# An antibody Fv against endoribonuclease YbeY

The binder covers a patch of YbeY made of an N-terminal loop, a short acidic stretch, and a helix bearing both polar and hydrophobic side chains. All structures and binding effects here are predictions from computer-built interfaces, not measurements.

Target sequence: MVIIQNNIHDLSVNEDDLSCILQKVVKEWGKGESELLVRLVDEAEIQNLNKVYRYKDEPTNVLSFPTDLPIEIDEKILGDVVICIQIVLKESIEQHKSFNNHLMHMAVHGTLHLLGYDHIDTKDAQNMANLERKILAKIGINNPY

Starting design: VH: EVQLVESGGGLVQPGKSLKLSCEASGFTFSNSYMHWVRQAPGRGLESVAYINYDGSEKKYADAVKGRFTVSRDNAKNLLFLQMNILKSEDTAMYYCARGKLYLDYWGQGTMVTVSS VL: DIQMTQSPSSLPASLGDRVTINCQASQDIDYYLNWYQQKPGKAPKLLIYYAIKLVDGVPSRFSGSGSGRDSSFTISSLESEDIGSYYCQQGKDYLFTFGPGTKLEIK

Binder residues are marked HC (heavy chain) or LC (light chain), and unmarked residues belong to the target. Numbering runs sequentially along each chain rather than following an antibody scheme. Each step alters the reference, the best design so far, and is judged against it.

## Step 1. HC 98 and LC 49

The swaps are R to Y at HC position 98 and Y to W at LC position 49. HC R98, in CDR-H3, rests against H9. LC Y49, a framework residue, lies on L11 and S12 and hydrogen-bonds to their backbone.

The binder with both swaps is predicted to underperform the reference by a wide margin, and no reliable binding pose emerges. Tryptophan may crowd the target loop, but either swap could be responsible.

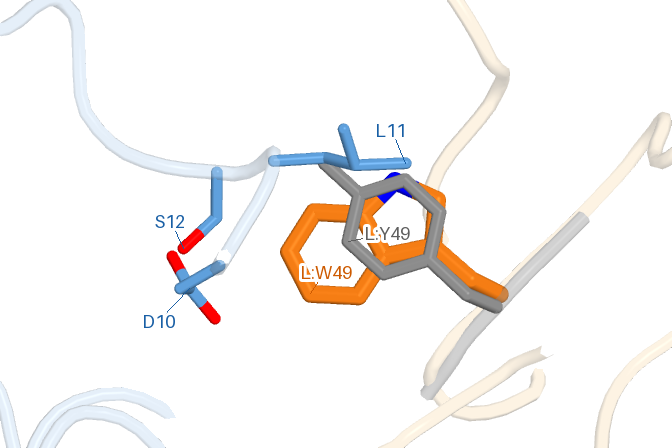
LC Y to W at position 49, overlaid on the reference pose, with the old side chain gray, the new one orange, and target D10, L11 and S12 blue. Here and below, any dashes link polar atoms that lie close in one sampled model; the description keeps to bonds found in a majority of the models.

## Step 2. HC 104 and LC 30

This step pairs D to Q at HC position 104 with D to W at LC position 30. HC D104, in CDR-H3, grazes H9 and L11, while LC D30, in CDR-L1, forms a salt bridge with K90.

The computed result is much weaker binding, with no dependable placement on the target. Tryptophan cannot supply the salt bridge, a plausible cost, though the HC swap may also contribute.

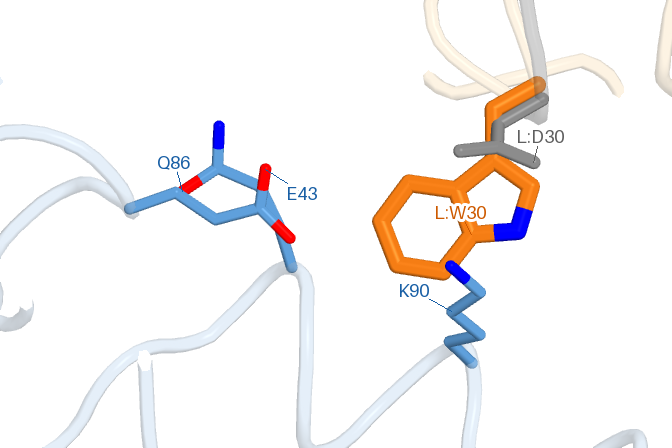
LC D to W at position 30, overlaid on the reference pose near E43, Q86 and K90.

## Step 3. LC 55

The single swap is V to I at LC position 55, where the CDR-L2 valine only brushes L11.

Per the model, binding moves sharply downward, and the pose becomes uncertain. Space may be tight here, but so faint a contact does not explain so large a loss.

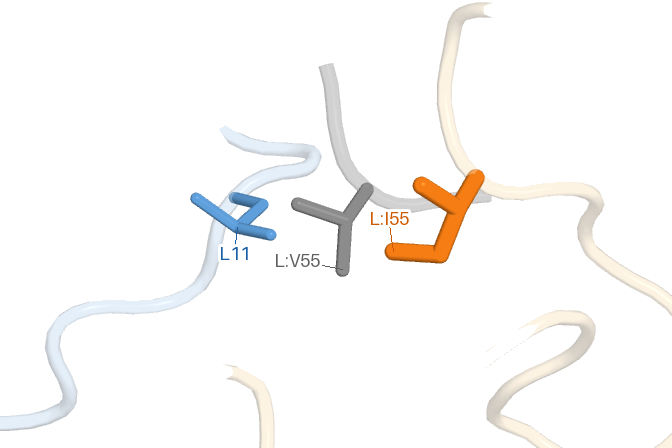
LC V to I at position 55, beside L11.

## Step 4. HC 31 and LC 49

The swaps are N to Q at HC position 31 and Y to F at LC position 49. HC N31, in CDR-H1, touches and hydrogen-bonds to N7. LC Y49 lies on L11 and S12, bonded to their backbone.

This binder is predicted to outbind the reference and takes its place. Both new residues keep their packing but give up the hydrogen bonds. Elsewhere, HC K100 gains a salt bridge with E45, and HC L101 meets D42. A slight reseating may outweigh the lost bonds, though this step cannot separate the two swaps.

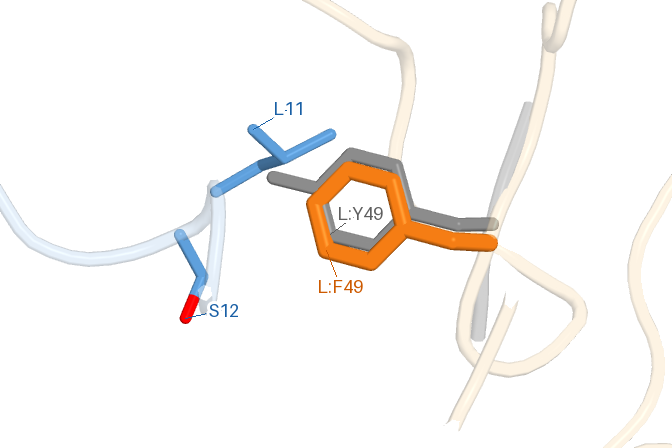
LC Y to F at position 49, beside L11 and S12.

## Step 5. HC 103 and LC 94

Here the swaps are L to F at HC position 103, in CDR-H3, and Y to S at LC position 94, in CDR-L3. Neither old residue contacts the target consistently.

The computation gives tighter binding, and both swaps enter the reference. The new residues also lack steady target contacts. However, HC S32 now hydrogen-bonds to H9 and LC K53 packs against S12, while the bridge from HC K100 to E45 disappears. The benefit is probably indirect, perhaps through the way the binder's loops sit.

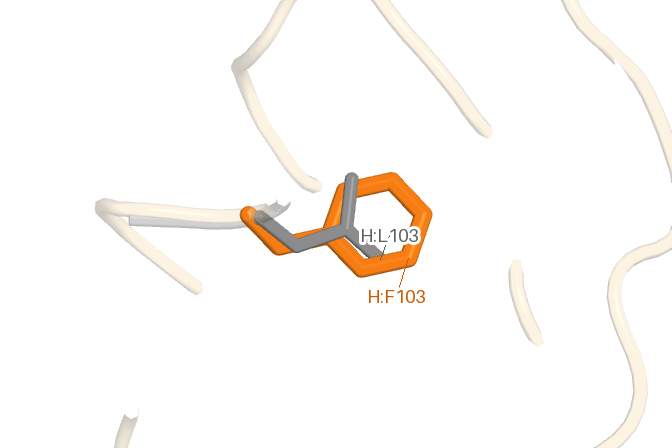
HC L to F at position 103, with no target residue close enough to draw.

## Step 6. HC 101

The swap is L to K at HC position 101. This CDR-H3 leucine nestles against D42 and Q86.

Modelled binding falls steeply, and no convincing pose is found. Although lysine might seem a natural partner for D42, HC K100 already fills that role. A second positive charge may be costly to bury where leucine provides nonpolar packing.

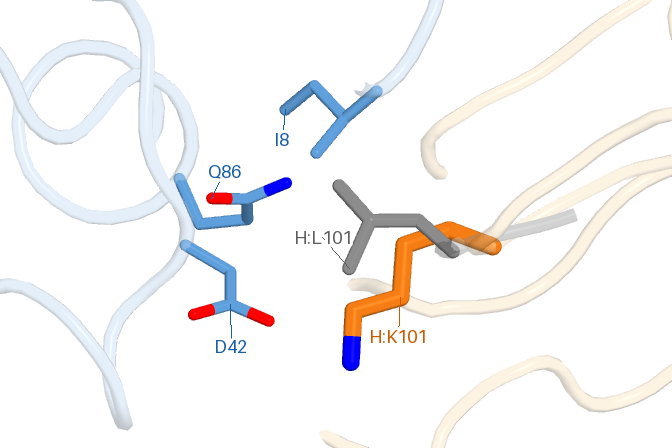
HC L to K at position 101, near I8, D42 and Q86.

## Step 7. HC 102 and LC 50

The swaps are Y to D at HC position 102 and Y to H at LC position 50. Both tyrosines hydrogen-bond to D10. HC Y102, in CDR-H3, also packs on L11 and bonds to its backbone, while LC Y50, in CDR-L2, leans on I85 and L89.

The variant is predicted to fall far short of the reference and has no reliable pose. Aspartate could repel D10, and histidine offers less hydrophobic surface, so either may be at fault.

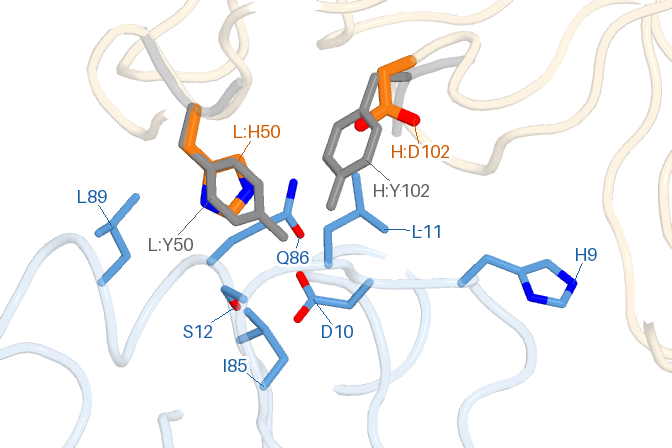
LC Y to H at position 50 and HC Y to D at position 102, overlaid on the reference pose near D10, L11, I85 and L89.

## Step 8. HC 98 and HC 102

Two CDR-H3 swaps come together: R to I at HC position 98 and Y to Q at HC position 102. The arginine contacts H9, and the tyrosine engages D10 and L11.

Computed binding is much weaker, with the binder's placement unresolved. Glutamine is neutral, so charge repulsion cannot account for this loss. The missing aromatic ring or the missing arginine may matter instead.

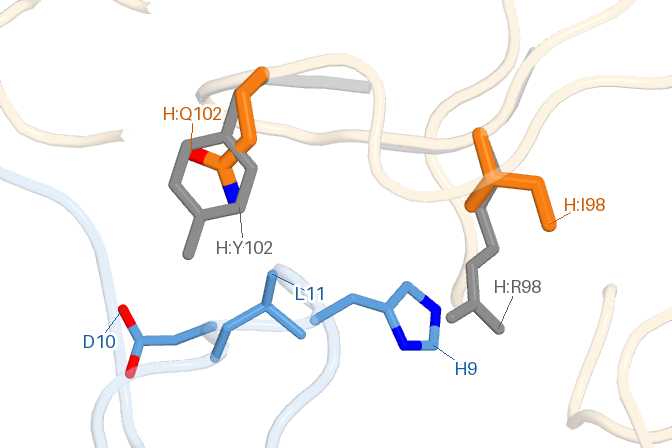
HC Y to Q at position 102 and R to I at position 98, overlaid on the reference pose beside H9, D10 and L11.

## Step 9. LC 49

The swap is F to Y at LC position 49, restoring the starting residue. The phenylalanine covers L11 and S12.

In the model, binding moves far downward. Tyrosine touches L11 but loses S12, and its original backbone hydrogen bonds do not return. In this background, the hydroxyl seems to occupy space without finding a partner. This isolated swap supports phenylalanine here.

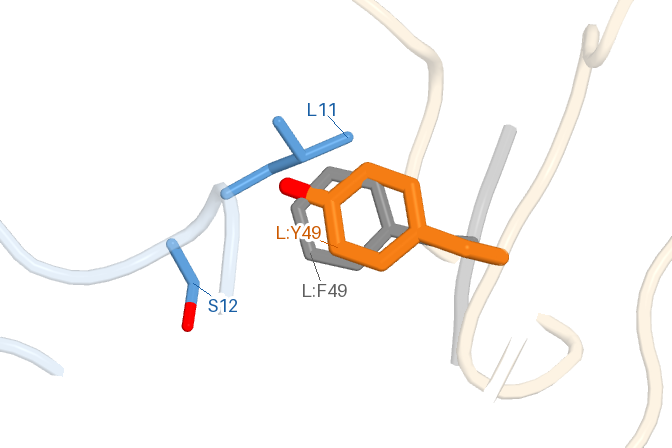
LC F to Y at position 49, beside L11 and S12.

## Step 10. LC 32

The swap is Y to N at LC position 32. This CDR-L1 tyrosine packs against E43 and Q86 and hydrogen-bonds to E43.

The binder with asparagine is predicted to outbind the reference and replaces it. LC N32 gives up the tyrosine's contacts and hydrogen-bonds to Q86. A compact amide probably suits this polar spot better than a bulky ring.

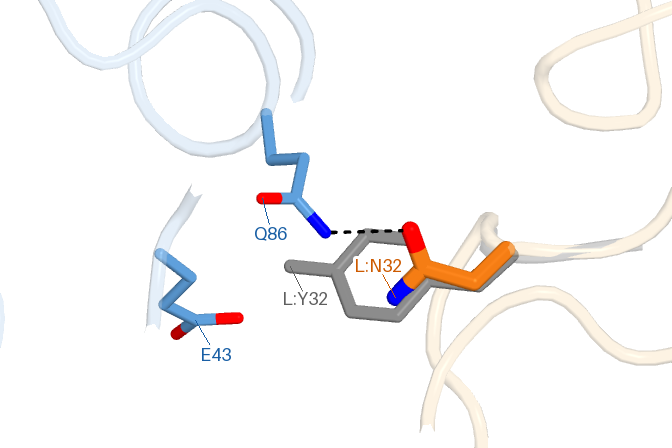
LC Y to N at position 32, near E43 and Q86.

## Step 11. HC 32 and LC 50

The swaps are S to E at HC position 32 and Y to Q at LC position 50. HC S32, in CDR-H1, hydrogen-bonds to H9. LC Y50 bonds to D10 and packs against I85 and L89.

The calculation gives far weaker binding. HC E32 keeps the bond to H9 and adds packing, but LC Q50 retains only L89. Other contacts shuffle: HC K100 regains E45, while HC Y33 leaves N7 and HC D104 leaves L11. Losing the tyrosine's link between target loop and helix is a likely cost, though it is not tested alone.

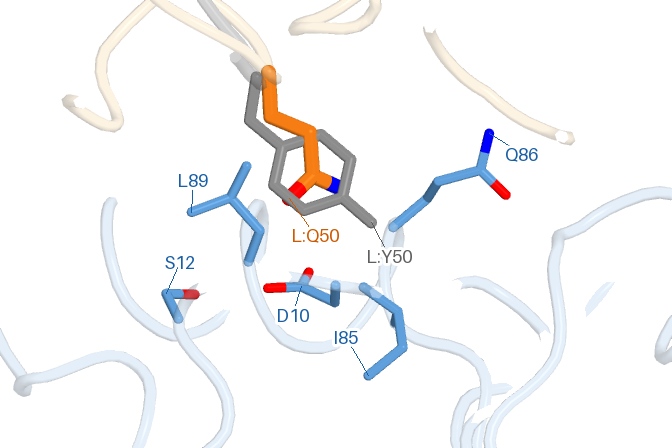
LC Y to Q at position 50, near D10, I85 and L89.

## Step 12. HC 27 and LC 31

This step combines F to Y at HC position 27 with Y to Q at LC position 31. HC F27, in CDR-H1, skims H9, and LC Y31, in CDR-L1, rests on I93.

Predicted binding drops sharply. HC Y27 still only skims H9, while LC Q31 reaches L89 as well as I93. The binder shifts, and HC S32 loses its bond to H9. A polar amide may cover these hydrophobic residues poorly, but either swap could cause the shift.

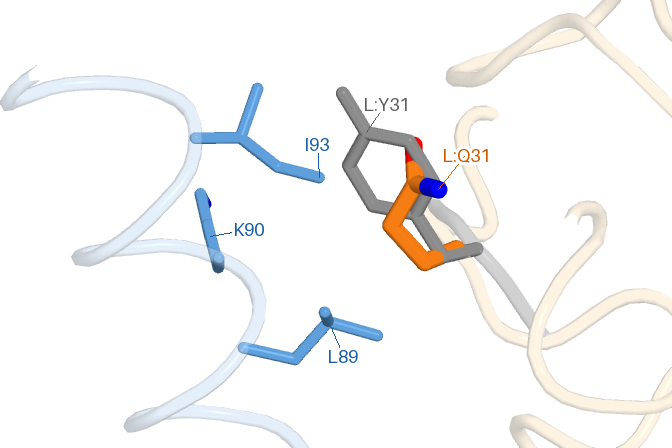
LC Y to Q at position 31, near L89, K90 and I93.

## Step 13. HC 32 and HC 102

The swaps are S to F at HC position 32 and Y to W at HC position 102. The serine bonds to H9, and the tyrosine packs on L11 and bonds to its backbone.

This binder is expected to underperform the reference badly. HC F32 touches H9 without a hydrogen bond. HC W102 packs on D10 and L11 and makes a backbone hydrogen bond with D10, but loses the bond to L11. The pose moves, creating new contacts along the target loop while pulling HC R98 from H9 and HC L101 from D42. The added bulk probably displaces the binder.

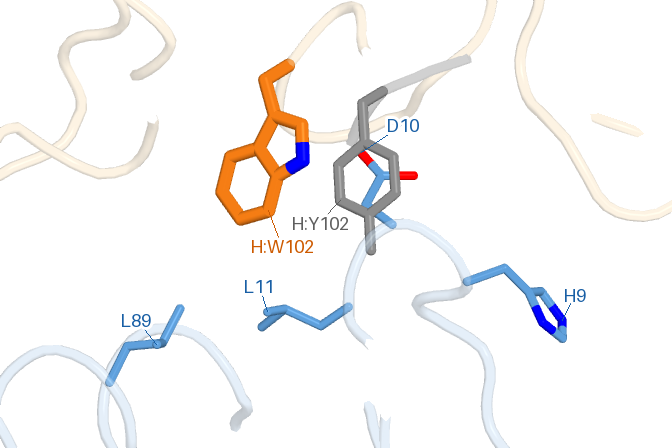
HC Y to W at position 102, beside H9, D10, L11 and L89.

## Step 14. HC 31 and HC 98

The swaps are Q to H at HC position 31 and R to S at HC position 98. The glutamine lies against N7 and the arginine against H9.

Computed binding is weaker, so the reference stands. HC H31 adds a hydrogen bond to N7, but HC S98 has no steady target contact. HC Y102 and HC D104 gain bonds to H9, while HC S32 loses H9, HC Y33 loses N7 and HC L101 loses D42. The arginine may help organize this region, although its effect is not isolated.

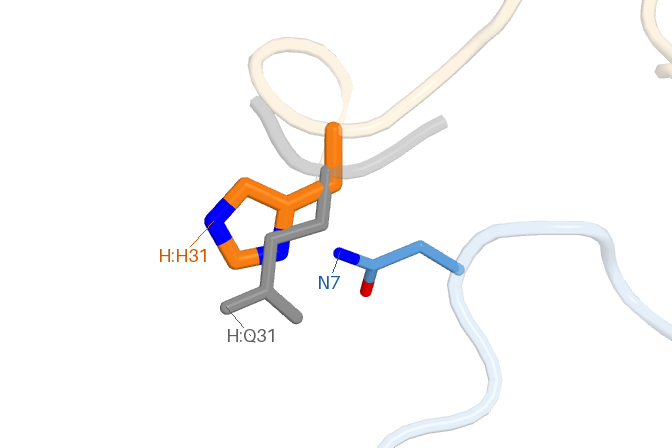
HC Q to H at position 31, beside N7.

## The resulting design

The best design comes from step 10 and carries HC Q31, HC F103, LC N32, LC F49 and LC S94. It has a confidently modelled interface and is predicted to bind far better than the starting design.

Final sequence: VH: EVQLVESGGGLVQPGKSLKLSCEASGFTFSQSYMHWVRQAPGRGLESVAYINYDGSEKKYADAVKGRFTVSRDNAKNLLFLQMNILKSEDTAMYYCARGKLYFDYWGQGTMVTVSS VL: DIQMTQSPSSLPASLGDRVTINCQASQDIDYNLNWYQQKPGKAPKLLIFYAIKLVDGVPSRFSGSGSGRDSSFTISSLESEDIGSYYCQQGKDSLFTFGPGTKLEIK

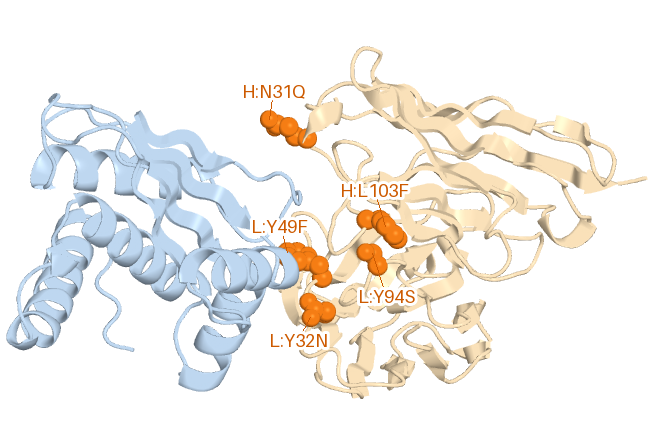
The whole final complex, with the target pale blue, the binder pale orange, and side chains that differ from the start as orange spheres.

## What YbeY wants from a binder

Along the loop from N7 to S12, the predictions favor aromatic rings of the right size: HC Y102 on L11, LC F49 over L11 and S12, and LC Y50 linking D10 to I85 and L89. HC S32 and HC R98 hold H9, and HC Q31 and HC Y33 cover N7.

Across the rest of the patch, they favor complementary chemistry. HC K100 pairs with D42 and LC D30 with K90, the small amide of LC N32 bonds to Q86, and HC L101 and LC Y31 supply packing against Q86 and I93, respectively.

Single swaps argue against lysine at HC 101, isoleucine at LC 55, and tyrosine at LC 32 or LC 49 in the backgrounds tested. Paired swaps suggest, less firmly, avoiding replacement of HC R98, HC Y102 or LC Y50, and extra bulk against the target loop. Overall, predicted binding appears to depend more on fit than on added hydrogen bonds.